Designing a nanobody against an acyl carrier protein

Our target is the acyl carrier protein from Candidatus Binatus sp.

Target sequence: MTNEAILEKVRSIVAEVSEVEVARVTLESSPTNLEEWDSLAQVNIVLSLEQEFGHQFSPEQIERMVSVEKILEVLTERPA

Starting nanobody, numbered sequentially along the chain: QVQLVESGGGLVQAGGSLRLSCVVSGSTSNAKGMGWYRQAPGKQRELVAAILNSGYAFYVDSVKGRFTISKDNAKKTVYLQMNSLKPEDTADYFCNLISGYRRDNDVWGQGTQVTVSS

Folding the sequences together gives this model.
Amino acid sequence: MTNEAILEKVRSIVAEVSEVEVARVTLESSPTNLEEWDSLAQVNIVLSLEQEFGHQFSPEQIERMVSVEKILEVLTERPA
Amino acid sequence: QVQLVESGGGLVQAGGSLRLSCVVSGSTSNAKGMGWYRQAPGKQRELVAAILNSGYAFYVDSVKGRFTISKDNAKKTVYLQMNSLKPEDTADYFCNLISGYRRDNDVWGQGTQVTVSS
């Protein structure tokens, strides 16, 4: 899966969970600049990403998932 | 069928502590975690803390450093340790499963009331 395909899937999940149009979700989108990305959305985004990509994230990975860009970094890094 | 039984609430003065318990019975095969929610009079139910199957614990900003969520899988129990309680923590507290996608679960327990006096 290409980085573009990964990004589009991440944007789709964030938009669906936060109940916003996907066009509002950019690389810079985060809980600090997208009001609908509240605490419940963050939990559900993490869980939806685990289901979509077939990977259970470590606590350290989850703590880094603070924006679309950071989520992409976590999804594209090699396992430790 | 899932059943959720909350306990441990009560009346406490500001600065005090309470430990809430949530006993879970029935099928949990679709659960990805457990959450504690609260509902103050006239407000919508909101997530307070969550613990994922991975062990990751999430807290809303208003309770970080004061509340701790934990679980005991052998007892099928989820806990919420609440320290440094404030009057704004006054609410009915509920636990429930977290299943992924933003979906309402239609099964809730009776909840346990926490009242924090100033």

All structures and binding effects here are computed, and would need experiments to confirm them.

We begin with G100F+Y101V, which decreases the binder's predicted affinity. In its CDR3 loop, G100 originally grazes target N44 and L47, while Y101 rests against S48 and Q51. The variant has no reliable placement, so contacts cannot tell us which swap is responsible. The starting design remains our reference, the best so far.

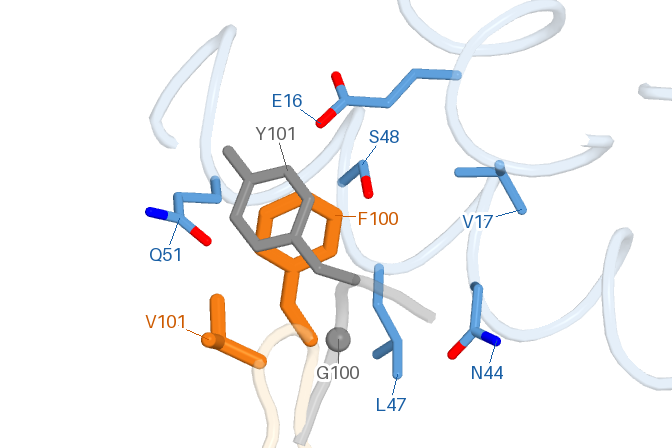
G100F+Y101V, with old side chains in gray, new ones in orange, and target residues including N44, L47, S48 and Q51 in blue. The close-ups each come from a single predicted structure, whose polar contacts are dashed; only those that persist from model to model count as bonds in the text.

With I98L+Y101R+R102G, the binder is expected to bind much as before. Leucine at 98 keeps target L47 but loses V43, arginine at 101 only brushes S48 and Q51, and glycine at 102 gives up a faint contact with E19. These losses seem affordable together, and the reference stands.

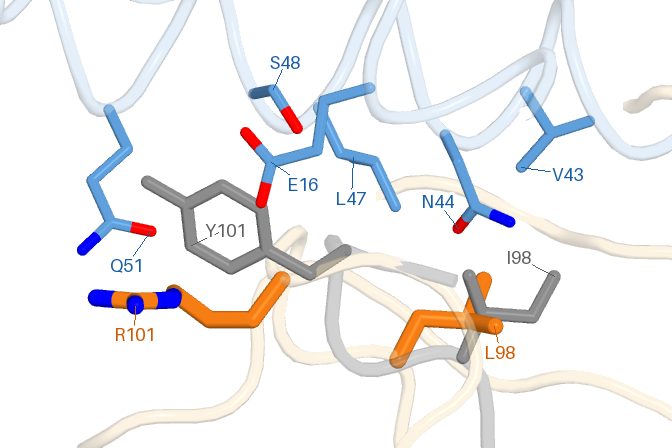
Y101R and I98L beside target V43, L47, S48 and Q51.

After K32I+F58D+Y101L, modelled binding moves downward. In the reference, binder K32 lies against target L47, F58 against Q42 and V43, and Y101 against S48 and Q51. The variant cannot be placed with confidence. A charged aspartate beside the nonpolar V43 is a plausible cause, though all three swaps alter contact residues.

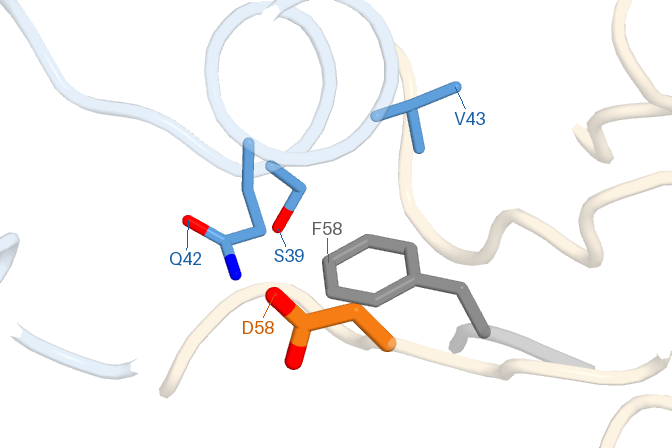
F58D near target S39, Q42 and V43.

If we introduce L52T+R102S+D104K, binding is predicted to stay about the same. The smaller threonine still meets target L47, serine at 102 skims N44, and position 104 has no lasting contact with either charge. We keep the reference.

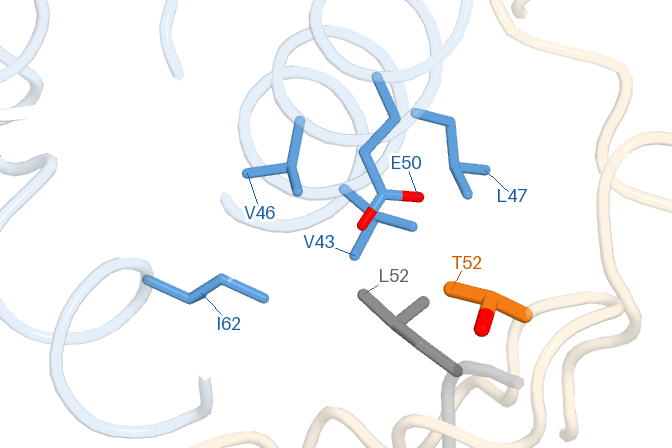
L52T among target V43, V46, L47 and I62.

The thing to know about N53L+G100N+R102L is that it leaves the computed interaction essentially alone. The new asparagine settles against target L47 and Q51, and leucine at 53 grazes Q56, while 102 disengages. Meanwhile, binder I98 loses target V43 and binder Y101 loses S48. Gains and losses may cancel, and nothing is carried forward.

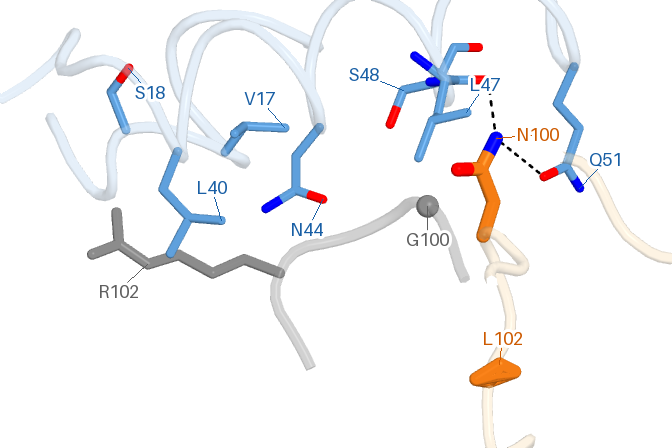
G100N and R102L with target N44, L47, S48 and Q51.

When Y101R+D106G enters the reference, predicted binding improves. Position 101 trades its packing against target S48 and Q51 for a backbone hydrogen bond to N44, while 106 makes no stable contact before or after. Perhaps the loop sits more comfortably, since a backbone bond needs no particular side chain, but neither swap is tested alone. This becomes the reference.

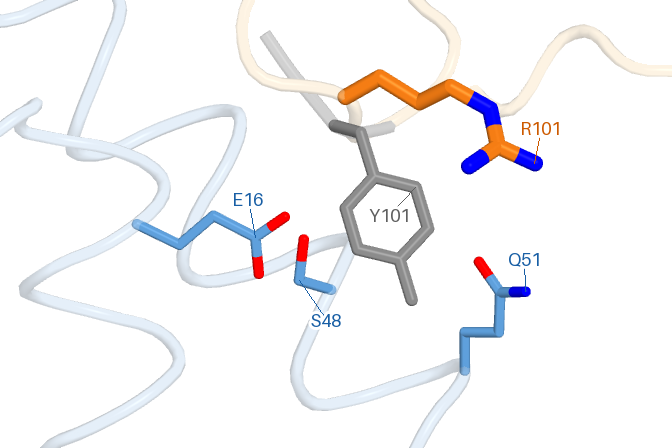
Y101R near target E16, S48 and Q51.

Within this binder, F58Y+G100Y sharply decreases predicted affinity. Binder F58 has been sitting on the hydrophobic V43, V46 and I62 of the target, and G100 making a backbone hydrogen bond to S48. No dependable pose emerges for the variant. A hydroxyl may be costly to bury in that patch, or a ring at 100 may crowd the loop.

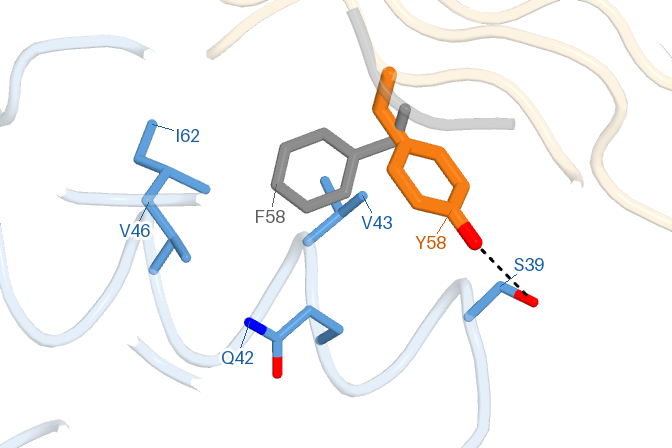
F58Y beside target V43, V46 and I62.

With T28I+L52Y+R102G, the modelled binder holds the target about as well as before. Tyrosine at 52 spreads across target V43, V46 and L47, while 28 stays out of contact. Against that, binder R102's salt bridge to target E19 disappears, as does G100's bond to S48, and binder F58 slides from V46 and I62 toward S39. Extra packing may offset the lost polar contacts, and the reference stays.

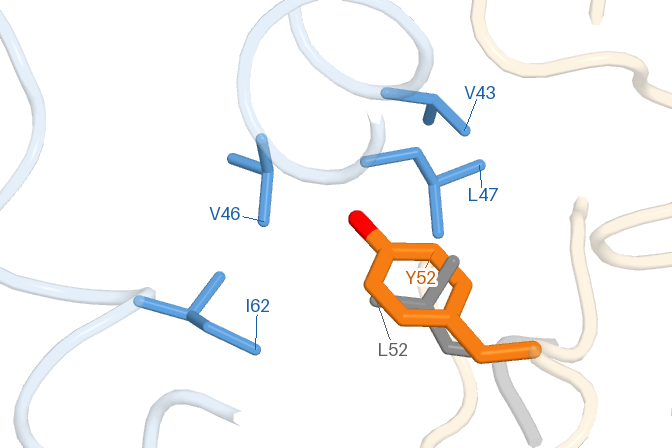
L52Y with target V43, V46, L47 and I62.

Computed binding after A50K+L52V+G100A moves steeply downward. In the reference, binder A50 touches target V43, L52 touches L47, and G100 bonds to S48. With no trustworthy pose for the variant, we can only suspect that a long, charged lysine fits badly where alanine meets valine, or that the added methyl at 100 disturbs the backbone.

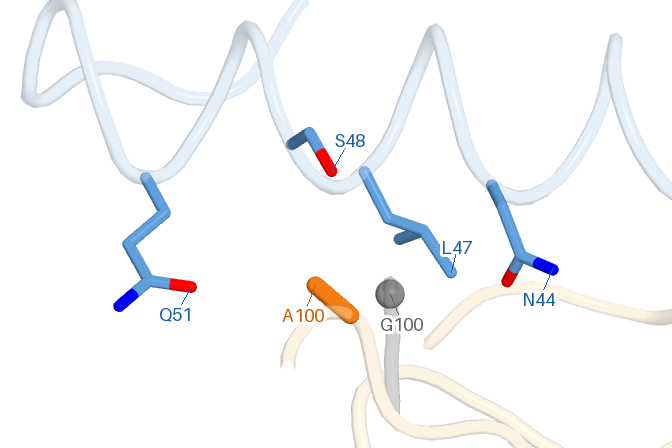
G100A, laid onto the reference pose, near target N44, L47, S48 and Q51.

If we introduce N30G+K32Q+R101Y, binding is predicted to improve greatly. Where lysine merely leans on target L47, glutamine packs against L47 and Q51 and hydrogen bonds to E50, Q51 and the L47 backbone. Its amide can both donate and accept, which probably suits this site. The restored tyrosine at 101 exchanges the backbone bond for packing against target E16, V17 and N44, while 30 remains unengaged.

The pose shifts too. Binder S54 reaches target P59, and binder D61 and K64 bond to S39, while binder A50 and I98 leave V43 and L52 loosens from L47. All three swaps go into the new reference.

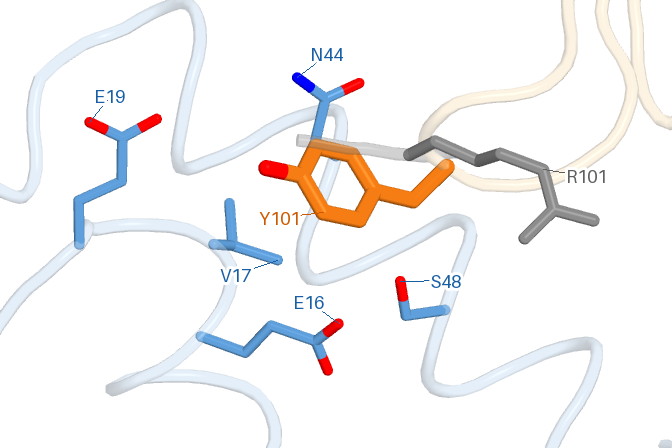
R101Y among target E16, V17, E19, N44 and S48.

The thing about Q32H+N53T+I98V is that it greatly weakens the modelled interaction. Histidine keeps target L47 but loses all of glutamine's hydrogen bonds. Threonine gains a bond to target Q56 and valine retains L47, yet the recent contacts with P59 and S39 vanish. Losing the amide is a likely explanation, though it is not isolated here.

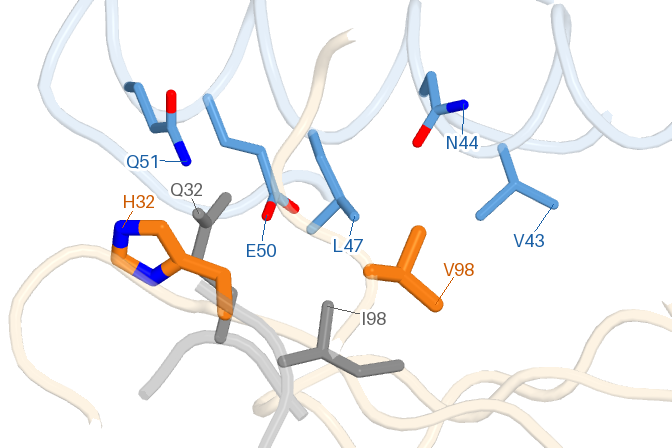
Q32H and I98V beside target V43, L47, E50 and Q51.

When Q32I+F58D+R103Q enters the reference, predicted binding declines severely. Isoleucine cannot make glutamine's side-chain hydrogen bonds, and aspartate replaces a ring lying on target S39, L40 and V43. Binder R103 has no regular partner to lose. Either of the first two swaps could be costly, but there is no reliable pose to inspect.

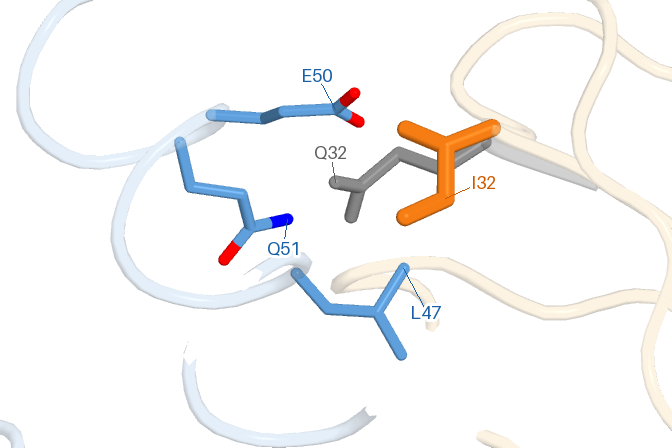
Q32I, laid onto the reference pose, with target L47, E50 and Q51.

The Y56K+Y59A+R103K change greatly decreases computed affinity. Binder Y56 has been covering target P59 and I62, with Y59 grazing S39 and R103 unengaged. Again the variant's placement is uncertain. Aromatic rings pack well against proline, so lysine may be a poor substitute at 56.

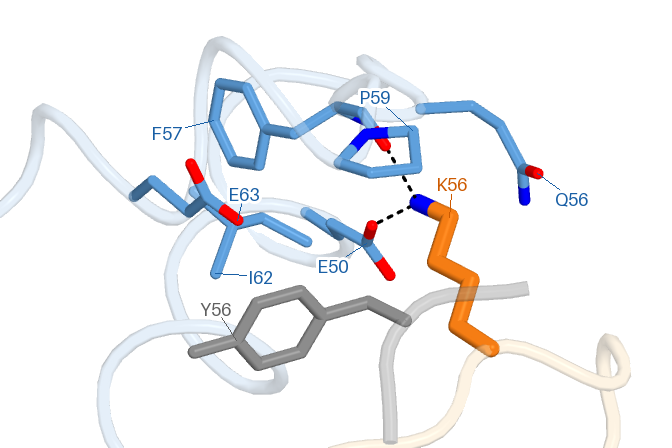
Y56K near target P59, I62 and E63.

With N53K+G100H, the binder is expected to bind far less avidly. Position 53 still just brushes target Q56, and histidine only skims N44 and Q51. Elsewhere, binder Q32 loses its bond and packing with target Q51, and binder S54 leaves P59. Added bulk at 100 may be disrupting a neighbour's contacts.

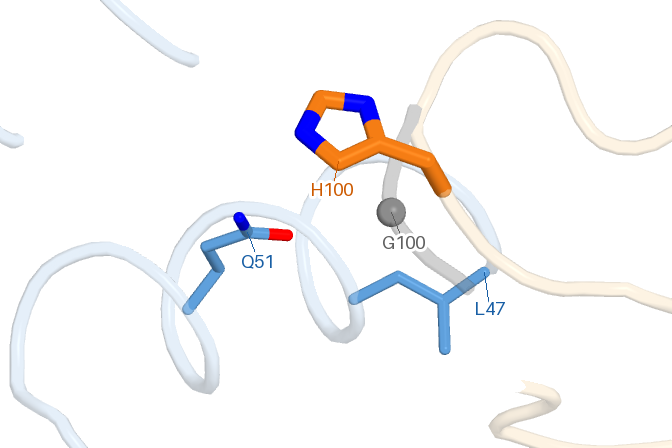
G100H beside target L47 and Q51.

After Q32K+Y101R+G106D, modelled binding moves far downward. Lysine retains only packing against target L47, arginine gives up E16 and V17 and scarcely reaches N44, and 106 remains out of contact. The older contacts with target V43 return as the bonds to S39 go. Arginine at 101 belongs to an earlier improvement, so suspicion falls mainly on losing Q32, without proof.

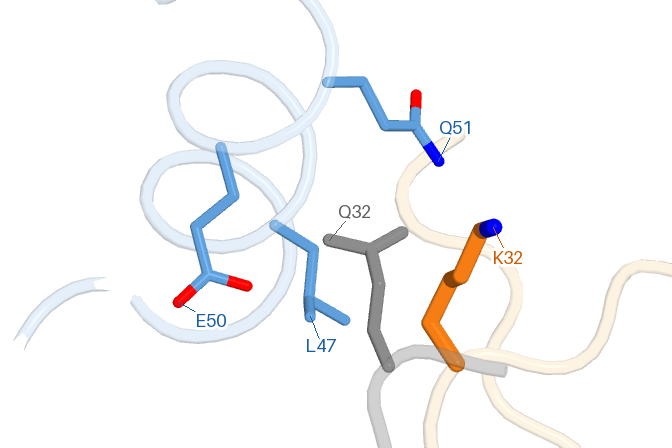
Q32K with target L47, E50 and Q51.

If we introduce L52T+R103L+D104S, binding is predicted to improve. Leucine at 103 lies across target L40, V43 and N44, where arginine has no lasting contact. Threonine at 52 touches the target only lightly, like its predecessor, and 104 stays unengaged. Binder S54 gains a hydrogen bond to the target F57 backbone, and binder Y101 gains backbone bonds to N44 and S48 while losing V17. Binder D61 and K64 release target S39. Covering hydrophobic surface plausibly helps, but the swaps share the credit, and all are kept.

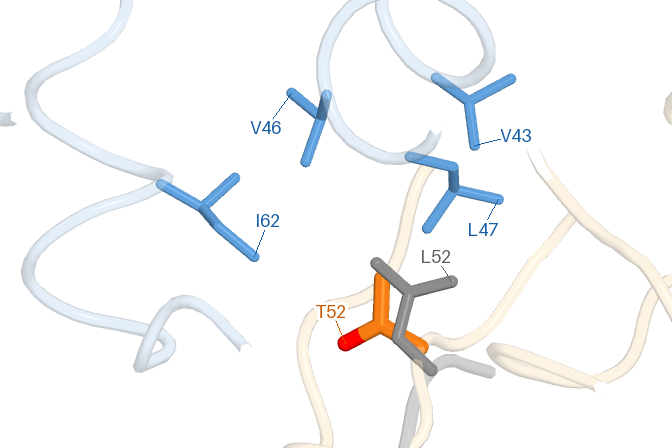
L52T near target V43, V46, L47 and I62.

That gives us the best design overall, N30G+K32Q+L52T+R103L+D104S+D106G, with a confidently modelled interface and far better predicted binding than the start.

Final sequence: QVQLVESGGGLVQAGGSLRLSCVVSGSTSGAQGMGWYRQAPGKQRELVAAITNSGYAFYVDSVKGRFTISKDNAKKTVYLQMNSLKPEDTADYFCNLISGYRLSNGVWGQGTQVTVSS

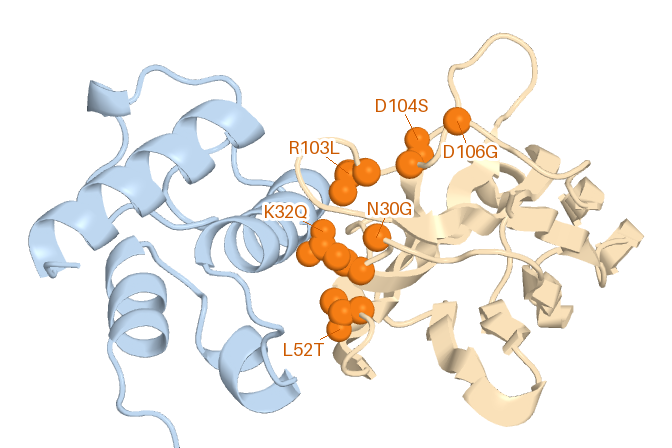
The whole final complex, with the target pale blue, the binder pale orange, and side chains that differ from the start as orange spheres.

So what does this target want? The predictions favor glutamine at binder position 32, bonding to target E50, Q51 and the L47 backbone. They favor hydrophobic cover along the target's helices: binder F58 on V43, V46 and I62, binder L103 on L40 and V43, binder I98 on L47, and the binder's own framework L47 on target L40. Tyrosines suit binder position 56, over target P59 and I62, and position 101, against E16, S48 and Q51. Hydrogen bonds involving backbone, at binder S54, Y59 and Y101, complete the interface, while 52 and 102 appear more forgiving.

Since the swaps always come in groups, the warnings are inferences. The predictions argue against replacing Q32, or putting a charge at binder positions 50, 56 or 58. They also favor keeping glycine at 100: asparagine is tolerated in the starting design, but every other replacement tried there comes with weaker predicted binding.